# Fitting an antibody Fv to vitellogenin-1

The surface covered on Caenorhabditis elegans vitellogenin-1 (vit-1) consisted of strands bearing both hydrophobic and charged side chains, together with loops rich in glutamate, aspartate and lysine.

Target sequence: SVCKVQKNQIRTFDDVLYNTPLTTCYSLIAKDCSEEPTFAVLSKKTEKNSEEMIIKVIRGEQEIVAQLQNEEIRVKVDGKKILSEDYSAHQIERLGESDIVIELPEGEVRFDGYTIKTQLPSYSRKNQLCGLCGNNDDESTNEFYTSDNTETKDIEEFHRSYLLKNEECE

Starting Fv: VH: EVQLVQSGAEVKKPGSSVKVSCKASGGTFSSYAISWVRQAPGQGLEWMGVIIPIFGTANYAQKFQGRVTITADESTSTAYMELSSLRSEDTAVYYCARGKYRGSYFDYWGQGTLVTVSS VL: NFMLTQPHSVSESPGKTVTISCTRSSGSIASYYVQWYQQRPGSAPTTVIYEDNQRPSGVPDRFSGSIDSSSNSASLTISGLKTEDEADYYCQSYDSSTHWVVFGGGTKLTVL

Co-folded model of the target and the binder:
């Protein structure tokens, strides 16, 4: 399954499309919410009215942050800038000047500054997902479970439950 | 530029084991799914199992559970498939194949390794 | 778990269109992606369709894939048939609940 985040819209793993304007605060896009989490994908806007995003991938003990700068993707691993010749050592593949793949323990994230595609392997049984991309349960009727696992039909409540507010973002 | 190169053909006796290698070049190894698929003479493709090297764990088709071991060595970018307790019906061409997404499809295939089991 | 059933052989003349079916025995064909592989004699398979209807780079647009939920089947369609299309074709799907990759039995395409 693929979850796509682009142009203030999300298409979930279960193919549910909805509008959710991301903010300059990180929102949880997708996470392994099992008892032993292996990854988390977060995103925020670079500026309030921009379609350009910053992505953060937490993978094991690593934090990978990527964003488009001067038409080129810049990657930091644990706060250190990584040059493109070192990407493979960090399980990152450069597909073009502004297009990368970040491998997940059981999938991958493709990012070009404007679009986030999170793809997970279909053969994993232990992948209990949460976040704005939904839970990947092959049900399309209602996939909006808040961060406390409460079903809602209110998109704004759903989004707020995955928003990581702090004093420096809005 | 991704290339999967397998070890050479082998002739084995019943009851023995075989270990086939699959060396990847031209891309990231650790995070791709590597599957093993065999094809008996004149028969179709049969999936045996898969590993994602960065996790080091493998999943096997039930038919082969207990007889097959799939491993990976990240330092050499090489996956291995070992099949034990060989029988004549294990005579087949064994392929490795790389899956980029969720292991649900294979974008590159090795050249195949013929394993012949004869008494 | 489930089986993918293909016709054993199909044949058609150059320039015509052929369709190879792939029927899933249980569960919905639409729940998981279907891939198609081409295999010429003595060669390893190569991918001609992935994710139901996508073509890898280098595969001509005369190859197409489709899903029919009403018949619980996938189809590979080859238009403008050429003699080099003569090969075995396999469909493949996946079931995450059982962690199985399943191949169809294969279809021999003959171009007369």
């Amino acid at each position: 399954s693929v979850c796509k985040v682009q142009k203030n819209q999300i298409r979930t793993f279960d193919d549910v499309l909805y509008n959710t304007p991301l903010t300059t605060c990180y929102s949880l896009i997708a996470k392994d919410c099992s008892e032993e989490p292996t990854f988390a994908v977060l995103s925020k806007k670079t500026e309030k009215n921009s379609e350009e995003m910053i992505i953060k991938v937490i993978r094991g003990e690593q934090e990978i942050v990527a964003q488009l700068q001067n038409e080129e993707i810049r990657v930091k691993v644990d706060g250190k800038k990584i040059l493109s010749e070192d990407y493979s050592a960090h399980q990152i593949e450069r597909l073009g000047e502004s297009d990368i793949v970040i491998e997940l323990p059981e999938g991958e994230v493709r990012f070009d500054g404007y679009t986030i595609k999170t793809q997970l392997p279909s053969y994993s049984r232990k992948n209990q997902l949460c976040g704005l991309c939904g839970n990947n349960d092959d049900e399309s009727t209602n996939e909006f479970y808040t961060s406390d696992n409460t079903e809602t039909k209110d998109i704004e409540e759903f989004h707020r439950s995955y928003l990581l507010k702090n004093e420096e973002c809005e | 530029e991704v290339q999967l190169v397998q070890s050479g053909a082998e002739v084995k006796k019943p009851g023995s084991s075989v270990k086939v290698s699959c060396k990847a070049s031209g891309g990231t190894f650790s995070s791709y799914a590597i599957s093993w698929v065999r094809q008996a003479p004149g028969q179709g493709l049969e999936w045996m199992g898969v590993i994602i090297p960065i996790f080091g764990t493998a999943n096997y088709a039930q038919k082969f559970q207990g007889r097959v071991t799939i491993t990976a060595d990240e330092s050499t970018s090489t996956a291995y498939m070992e099949l034990s307790s060989l029988r004549s019906e294990d005579t087949a061409v064994y392929y490795c194949a790389r899956g980029k997404y969720r292991g649900s499809y294979f974008d590159y295939w090795g050249q195949g390794t013929l394993v012949t089991v004869s008494s | 778990n489930f089986m993918l059933t293909q016709p054993h052989s199909v044949s058609e003349s150059p320039g015509k269109t052929v369709t190879i079916s792939c029927t899933r025995s249980s569960g919905s064909i639409a729940s998981y992606y279907v891939q198609w592989y081409q295999q010429r004699p003595g060669s390893a398979p190569t991918t001609v369709i992935y994710e139901d209807n996508q073509r890898p780079s280098g595969v001509p647009d005369r190859f197409s894939g489709s899903i029919d939920s009403s018949s619980n089947s996938a189809s590979l369609t080859i238009s403008g048939l050429k003699t080099e299309d003569e090969a075995d074709y396999y469909c493949q799907s996946y079931d995450s609940s059982t962690h199985w990759v399943v191949f169809g039995g294969g279809t021999k395409l003959t171009v007369l």

Every structure and binding effect here was computed, and none was measured. Residues are numbered sequentially along each chain, without an antibody numbering scheme. The parent sequence means the best design up to that point, initially the starting Fv, which had no reliable placement on the target.

## 1. Heavy-chain S31N and I52V

Heavy-chain S31N and I52V left the modelled interaction as poor as before. They put an amide in CDR-H1 and shortened a hydrophobic side chain in CDR-H2, but the placement was too uncertain to interpret. Neither was kept.

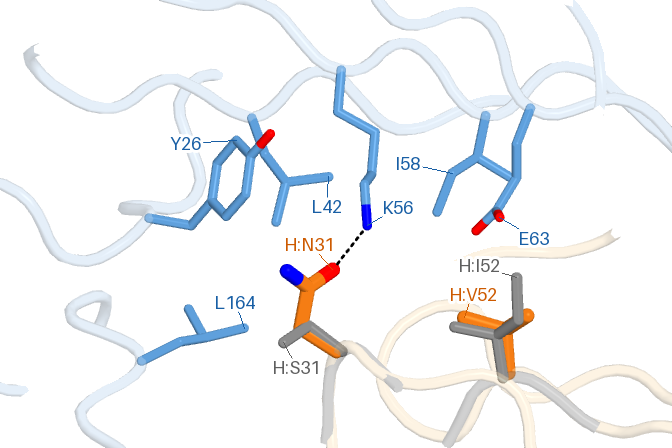
Heavy-chain S31N and I52V near target Lys56, Ile58 and Leu164, with the parent overlaid on the new pose, old side chains gray, new ones orange and target residues blue. The close-ups each come from a single predicted structure, whose polar contacts are dashed; the text counts only contacts that most of the models share.

## 2. Heavy-chain S31N and T57K

Pairing heavy-chain S31N with T57K made no difference to the modelled interaction. A positive charge in CDR-H2 might suit acidic target loops, but no dependable pose emerged, and the parent sequence stayed.

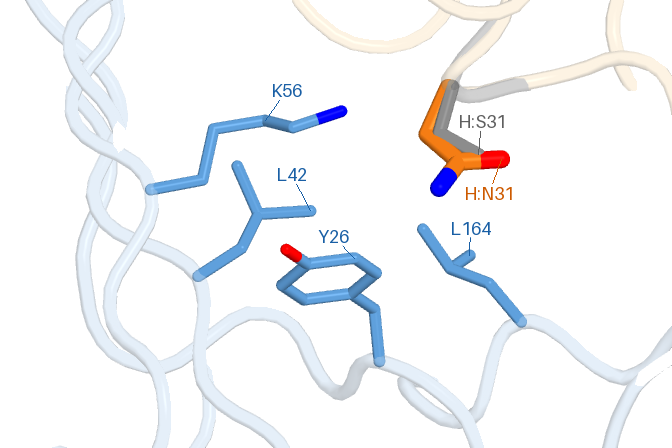
Heavy-chain S31N near target Tyr26, Leu42, Lys56 and Leu164, with the parent overlaid on the new pose.

## 3. Heavy-chain S31N and N59K

With heavy-chain S31N and N59K, the modelled interaction remained equally weak. Lysine farther along CDR-H2 also left the Fv without a settled position, and the pair was dropped.

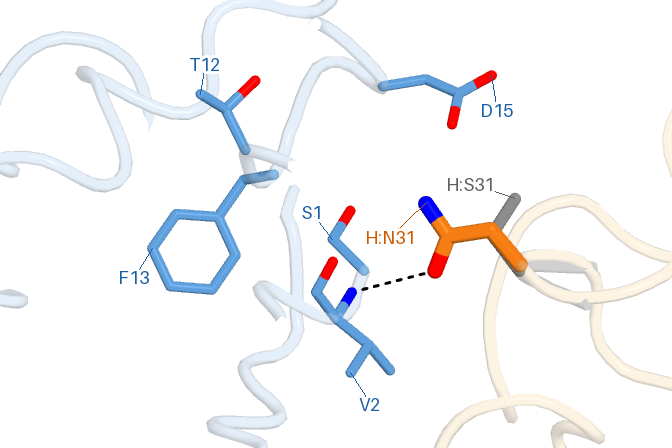
Heavy-chain S31N near target Thr12, Phe13 and Asp15, with the parent overlaid on the new pose.

## 4. Heavy-chain S31N and T57R

Heavy-chain S31N with T57R gave no predicted gain. Arginine offers more hydrogen-bond donors than lysine, yet the placement remained unreliable and nothing was carried forward.

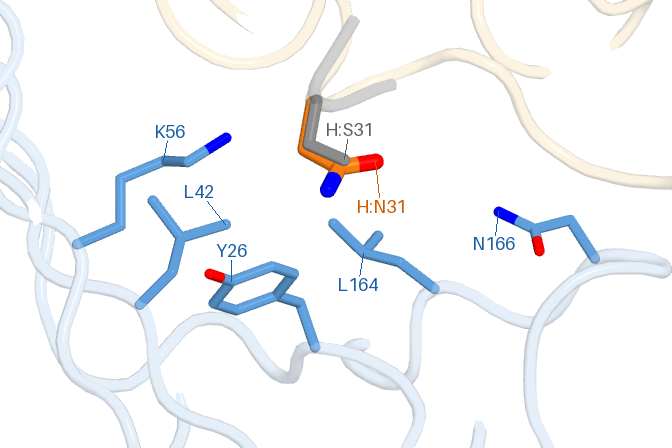
Heavy-chain S31N near target Lys56, Leu164 and Asn166, with the parent overlaid on the new pose.

## 5. Heavy-chain V50S

The modelled interaction was no stronger after heavy-chain V50S. Exchanging a branched hydrophobic side chain for a small polar one in CDR-H2 produced no trustworthy contacts, so the starting Fv remained the parent sequence.

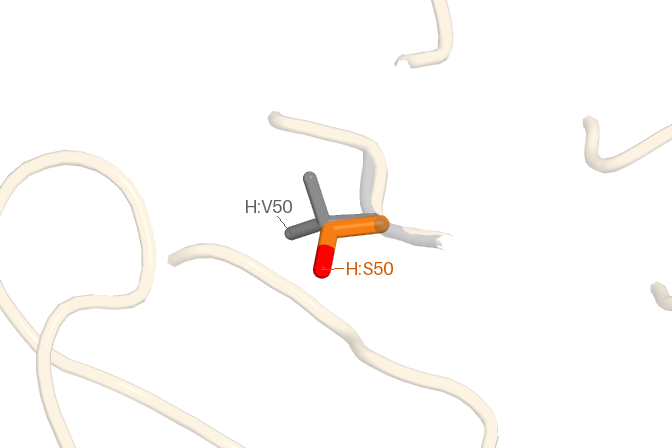
Heavy-chain V50S, with the parent overlaid on the new pose and no target residue close enough to draw.

## 6. Heavy-chain Y105A, light-chain Y32N and W100L

Heavy-chain Y105A with light-chain Y32N and W100L made the modelled interaction much stronger. Three aromatic side chains became smaller, and the Fv took up a defined position.

Light-chain Asn32, in CDR-L1, grazed target Lys80. Heavy-chain Ala105 and light-chain Leu100, in the CDR3 loops, made no consistent target contact. Such sparse contacts suggested relief of crowding, although this design alone could not show where. It became the parent sequence.

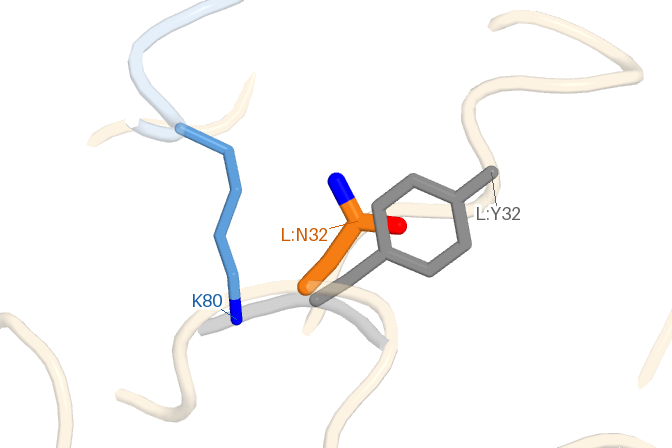
Light-chain Y32N beside target Lys80, with the parent overlaid on the new pose.

## 7. Heavy-chain Y32N and I54A, light-chain Y33N

After heavy-chain Y32N and I54A plus light-chain Y33N, the modelled interaction was about the same. Heavy-chain position 32 lost its hydrogen bond to target Glu168. Heavy-chain Ala54 kept the backbone hydrogen bond to target Lys31 but gave up isoleucine's packing against Leu28. Light-chain position 33 traded packing against target Lys80 for a hydrogen bond to the Gly79 backbone.

Elsewhere, heavy-chain Thr28 left target Lys165 and hydrogen-bonded to Asn166 and Glu168, while a like-charge approach between heavy-chain Asp107 and target Glu168 disappeared. Gains and losses may have cancelled. The parent sequence was retained.

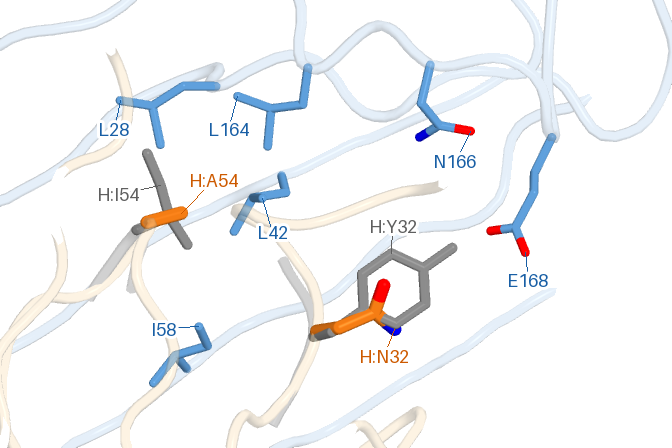
Heavy-chain I54A and Y32N with target Leu28, Leu42, Ile58 and Glu168.

## 8. Heavy-chain G26T, G27Q, I52D and I54D

Heavy-chain G26T, G27Q, I52D and I54D weakened the modelled interaction greatly and were discarded. In the parent sequence, the two glycines had only brushed target Glu167 and Lys165. Heavy-chain Ile52 had rested against target Ile58 and Glu63, and heavy-chain Ile54 against target Leu28.

No reliable pose remained. Burying carboxylates against hydrophobic residues and a glutamate was probably costly, though losing glycine's flexibility in CDR-H1 could also have contributed.

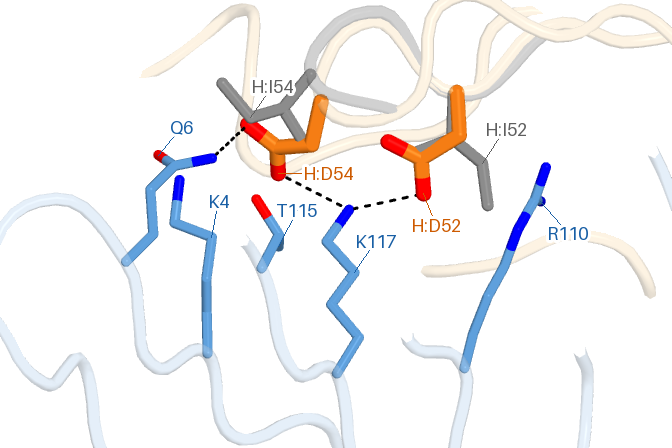
Heavy-chain I54D and I52D near target Lys4, Arg110 and Lys117, with the parent overlaid on the new pose.

## 9. Heavy-chain S31N, T57K and A105Y, light-chain L100W

The modelled interaction became far stronger with heavy-chain S31N, T57K and A105Y plus light-chain L100W, and all four were kept. Heavy-chain Ser31 had skimmed target Leu42, Lys56 and Leu164, whereas asparagine packed against Leu164 and made a backbone hydrogen bond to Lys56. Heavy-chain Lys57, like threonine, scarcely reached target Pro37, and neither restored aromatic made steady target contact. Heavy-chain Tyr101 shifted from target Asp78 to Glu63, and light-chain Tyr94 gained a hydrogen bond to target Asp78.

After the two reversions, this sequence differed from design 2 only by light-chain Y32N. That isolated the replacement as decisive in this background, perhaps because tyrosine fitted poorly near target Lys80.

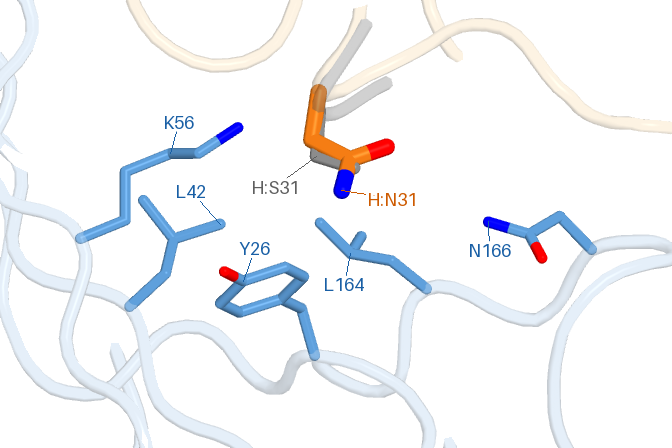
Heavy-chain S31N with target Leu42, Lys56 and Leu164.

## 10. Heavy-chain I54S and N59H, light-chain Y94N

Heavy-chain I54S and N59H with light-chain Y94N gave a much weaker modelled interaction. Heavy-chain Ile54 had nestled among target Leu28, Leu42 and Leu164, heavy-chain Asn59 had leaned on target Glu61, and light-chain Tyr94 had both packed against and hydrogen-bonded to target Asp78.

The new placement was uncertain. Serine probably suited the leucines poorly, and asparagine may have lacked tyrosine's reach, but the effects could not be separated. None of the replacements was kept.

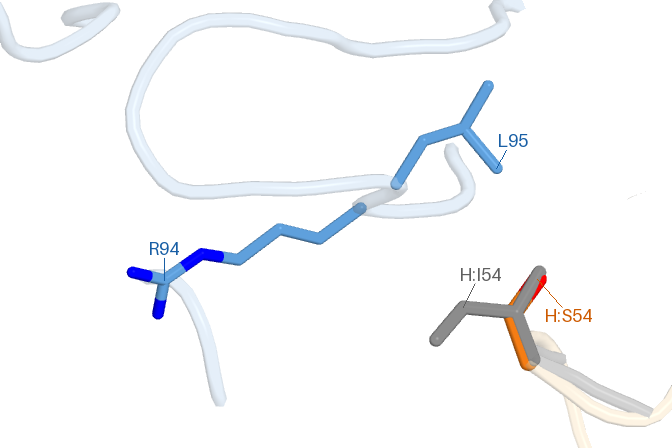
Heavy-chain I54S near target Arg94 and Leu95, with the parent overlaid on the new pose.

## 11. Heavy-chain K57T and K100R

With heavy-chain K57T and K100R, the modelled interaction weakened sharply and lost its defined pose. Both lysines had made only glancing contacts, the first with target Pro37 and the second, in CDR-H3, with target Lys56 and Glu63. Those contacts did not explain so large a loss. Both lysines stayed.

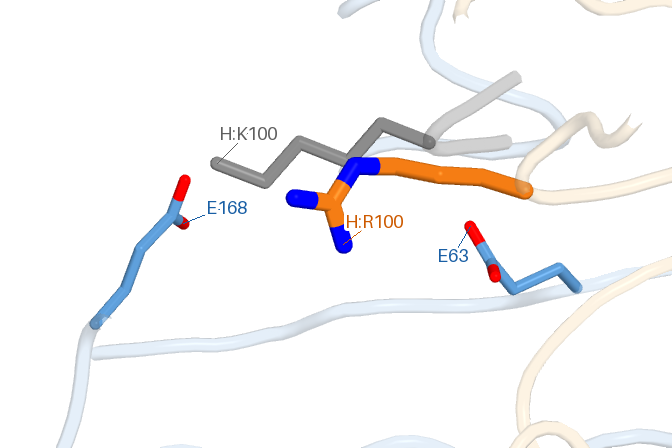
Heavy-chain K100R with target Glu63 and Glu168.

## 12. Heavy-chain A58P and S104T

Heavy-chain A58P and S104T left the modelled interaction far weaker, with no dependable placement, and were dropped. The alanine had made no steady target contact, and the serine had just reached target Asp78. Proline's constrained backbone or threonine's branching may have disturbed CDR-H2 or CDR-H3, respectively, but the contacts offered no answer.

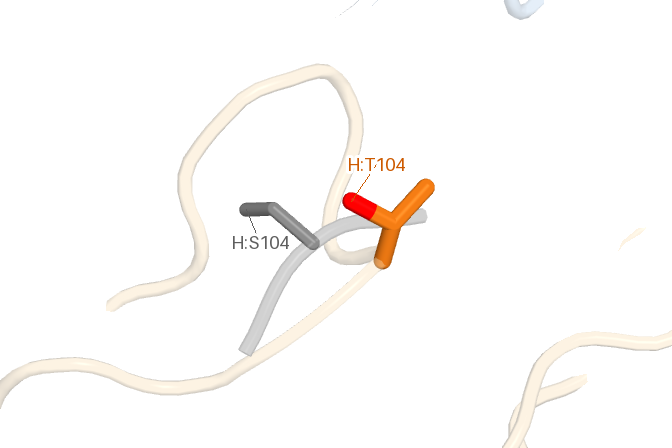
Heavy-chain S104T, with the parent overlaid on the new pose and no target residue close enough to draw.

## 13. Heavy-chain T28P, light-chain N32H

Heavy-chain T28P and light-chain N32H strengthened the modelled interaction greatly and entered the parent sequence. Proline kept threonine's packing against target Asn166 and added Glu168. Histidine packed against target Lys80, which asparagine had only grazed, and hydrogen-bonded to the target Asp78 backbone.

Heavy-chain Gly27 gained a backbone hydrogen bond to target Glu167, and light-chain His99 met target Gln62, although heavy-chain Tyr32 lost its bond to target Glu168. Proline may have steadied CDR-H1, while histidine may have offered reach without tyrosine's bulk. Neither was tested alone.

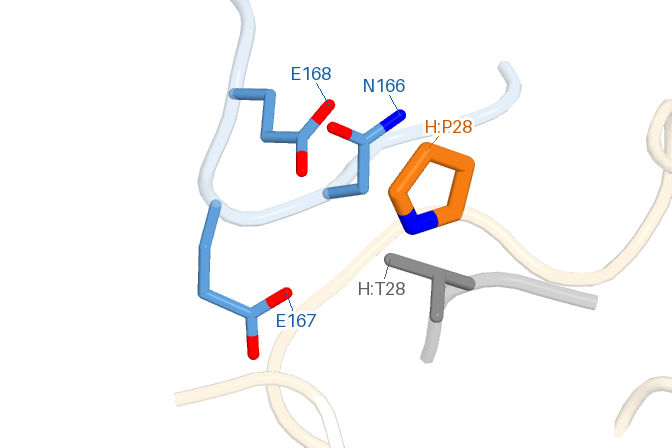
Heavy-chain T28P with target Asn166, Glu167 and Glu168.

## 14. Heavy-chain P28K and K57N

A much weaker modelled interaction followed heavy-chain P28K and K57N, so neither was kept. They removed the proline lying against target Asn166 and Glu168, and a lysine that by then formed a salt bridge with target Glu36. Either loss could have accounted for the unreliable pose that resulted.

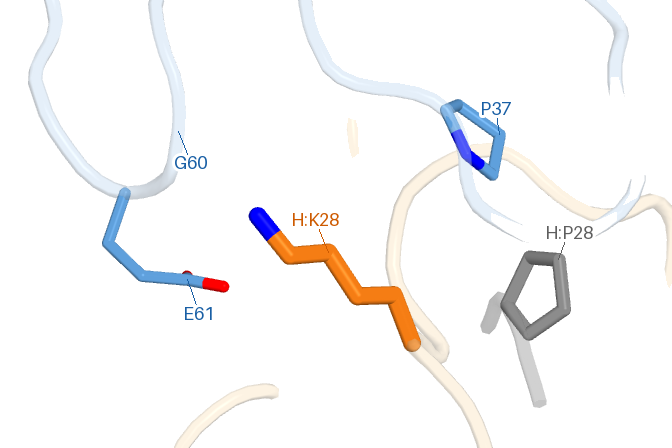
Heavy-chain P28K near target Pro37, Gly60 and Glu61, with the parent overlaid on the new pose.

## What the predictions favored

Design 13 was the overall best, with a far stronger modelled interaction than the starting Fv. It carried heavy-chain T28P, S31N and T57K and light-chain Y32H.

Final Fv: VH: EVQLVQSGAEVKKPGSSVKVSCKASGGPFSNYAISWVRQAPGQGLEWMGVIIPIFGKANYAQKFQGRVTITADESTSTAYMELSSLRSEDTAVYYCARGKYRGSYFDYWGQGTLVTVSS VL: NFMLTQPHSVSESPGKTVTISCTRSSGSIASHYVQWYQQRPGSAPTTVIYEDNQRPSGVPDRFSGSIDSSSNSASLTISGLKTEDEADYYCQSYDSSTHWVVFGGGTKLTVL

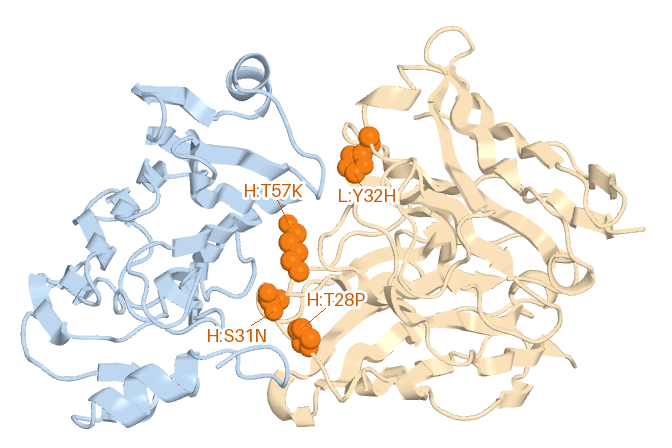
The final complex, with the target pale blue, the binder pale orange and side chains that differ from the start as orange spheres.

On the light chain, the predictions favored histidine or asparagine over tyrosine at position 32, beside the target's Asp78 to Lys80 loop. Light-chain Tyr33 and Tyr94 supplied aromatic packing against the same loop.

On the heavy chain, they favored hydrophobic Ile52, Ile54 and Phe55 over the target patch of Leu28, Phe39, Leu42 and Ile58. Around it, heavy-chain Pro28 and Asn31 met the target's Leu164 to Glu168 loop, and positively charged heavy-chain Lys57 paired with target Glu36. Heavy-chain Tyr101, Arg102 and Gly103 added packing and backbone hydrogen bonds but were never varied.

The predictions disfavored combinations that put aspartate at heavy-chain positions 52 and 54 or serine at 54, although alanine at 54 was tolerated. They also disfavored those that removed heavy-chain Pro28, Lys57 or light-chain Tyr94, or introduced heavy-chain K100R, A58P or S104T. Each of these warnings came from grouped replacements, so the individual costs remained unknown.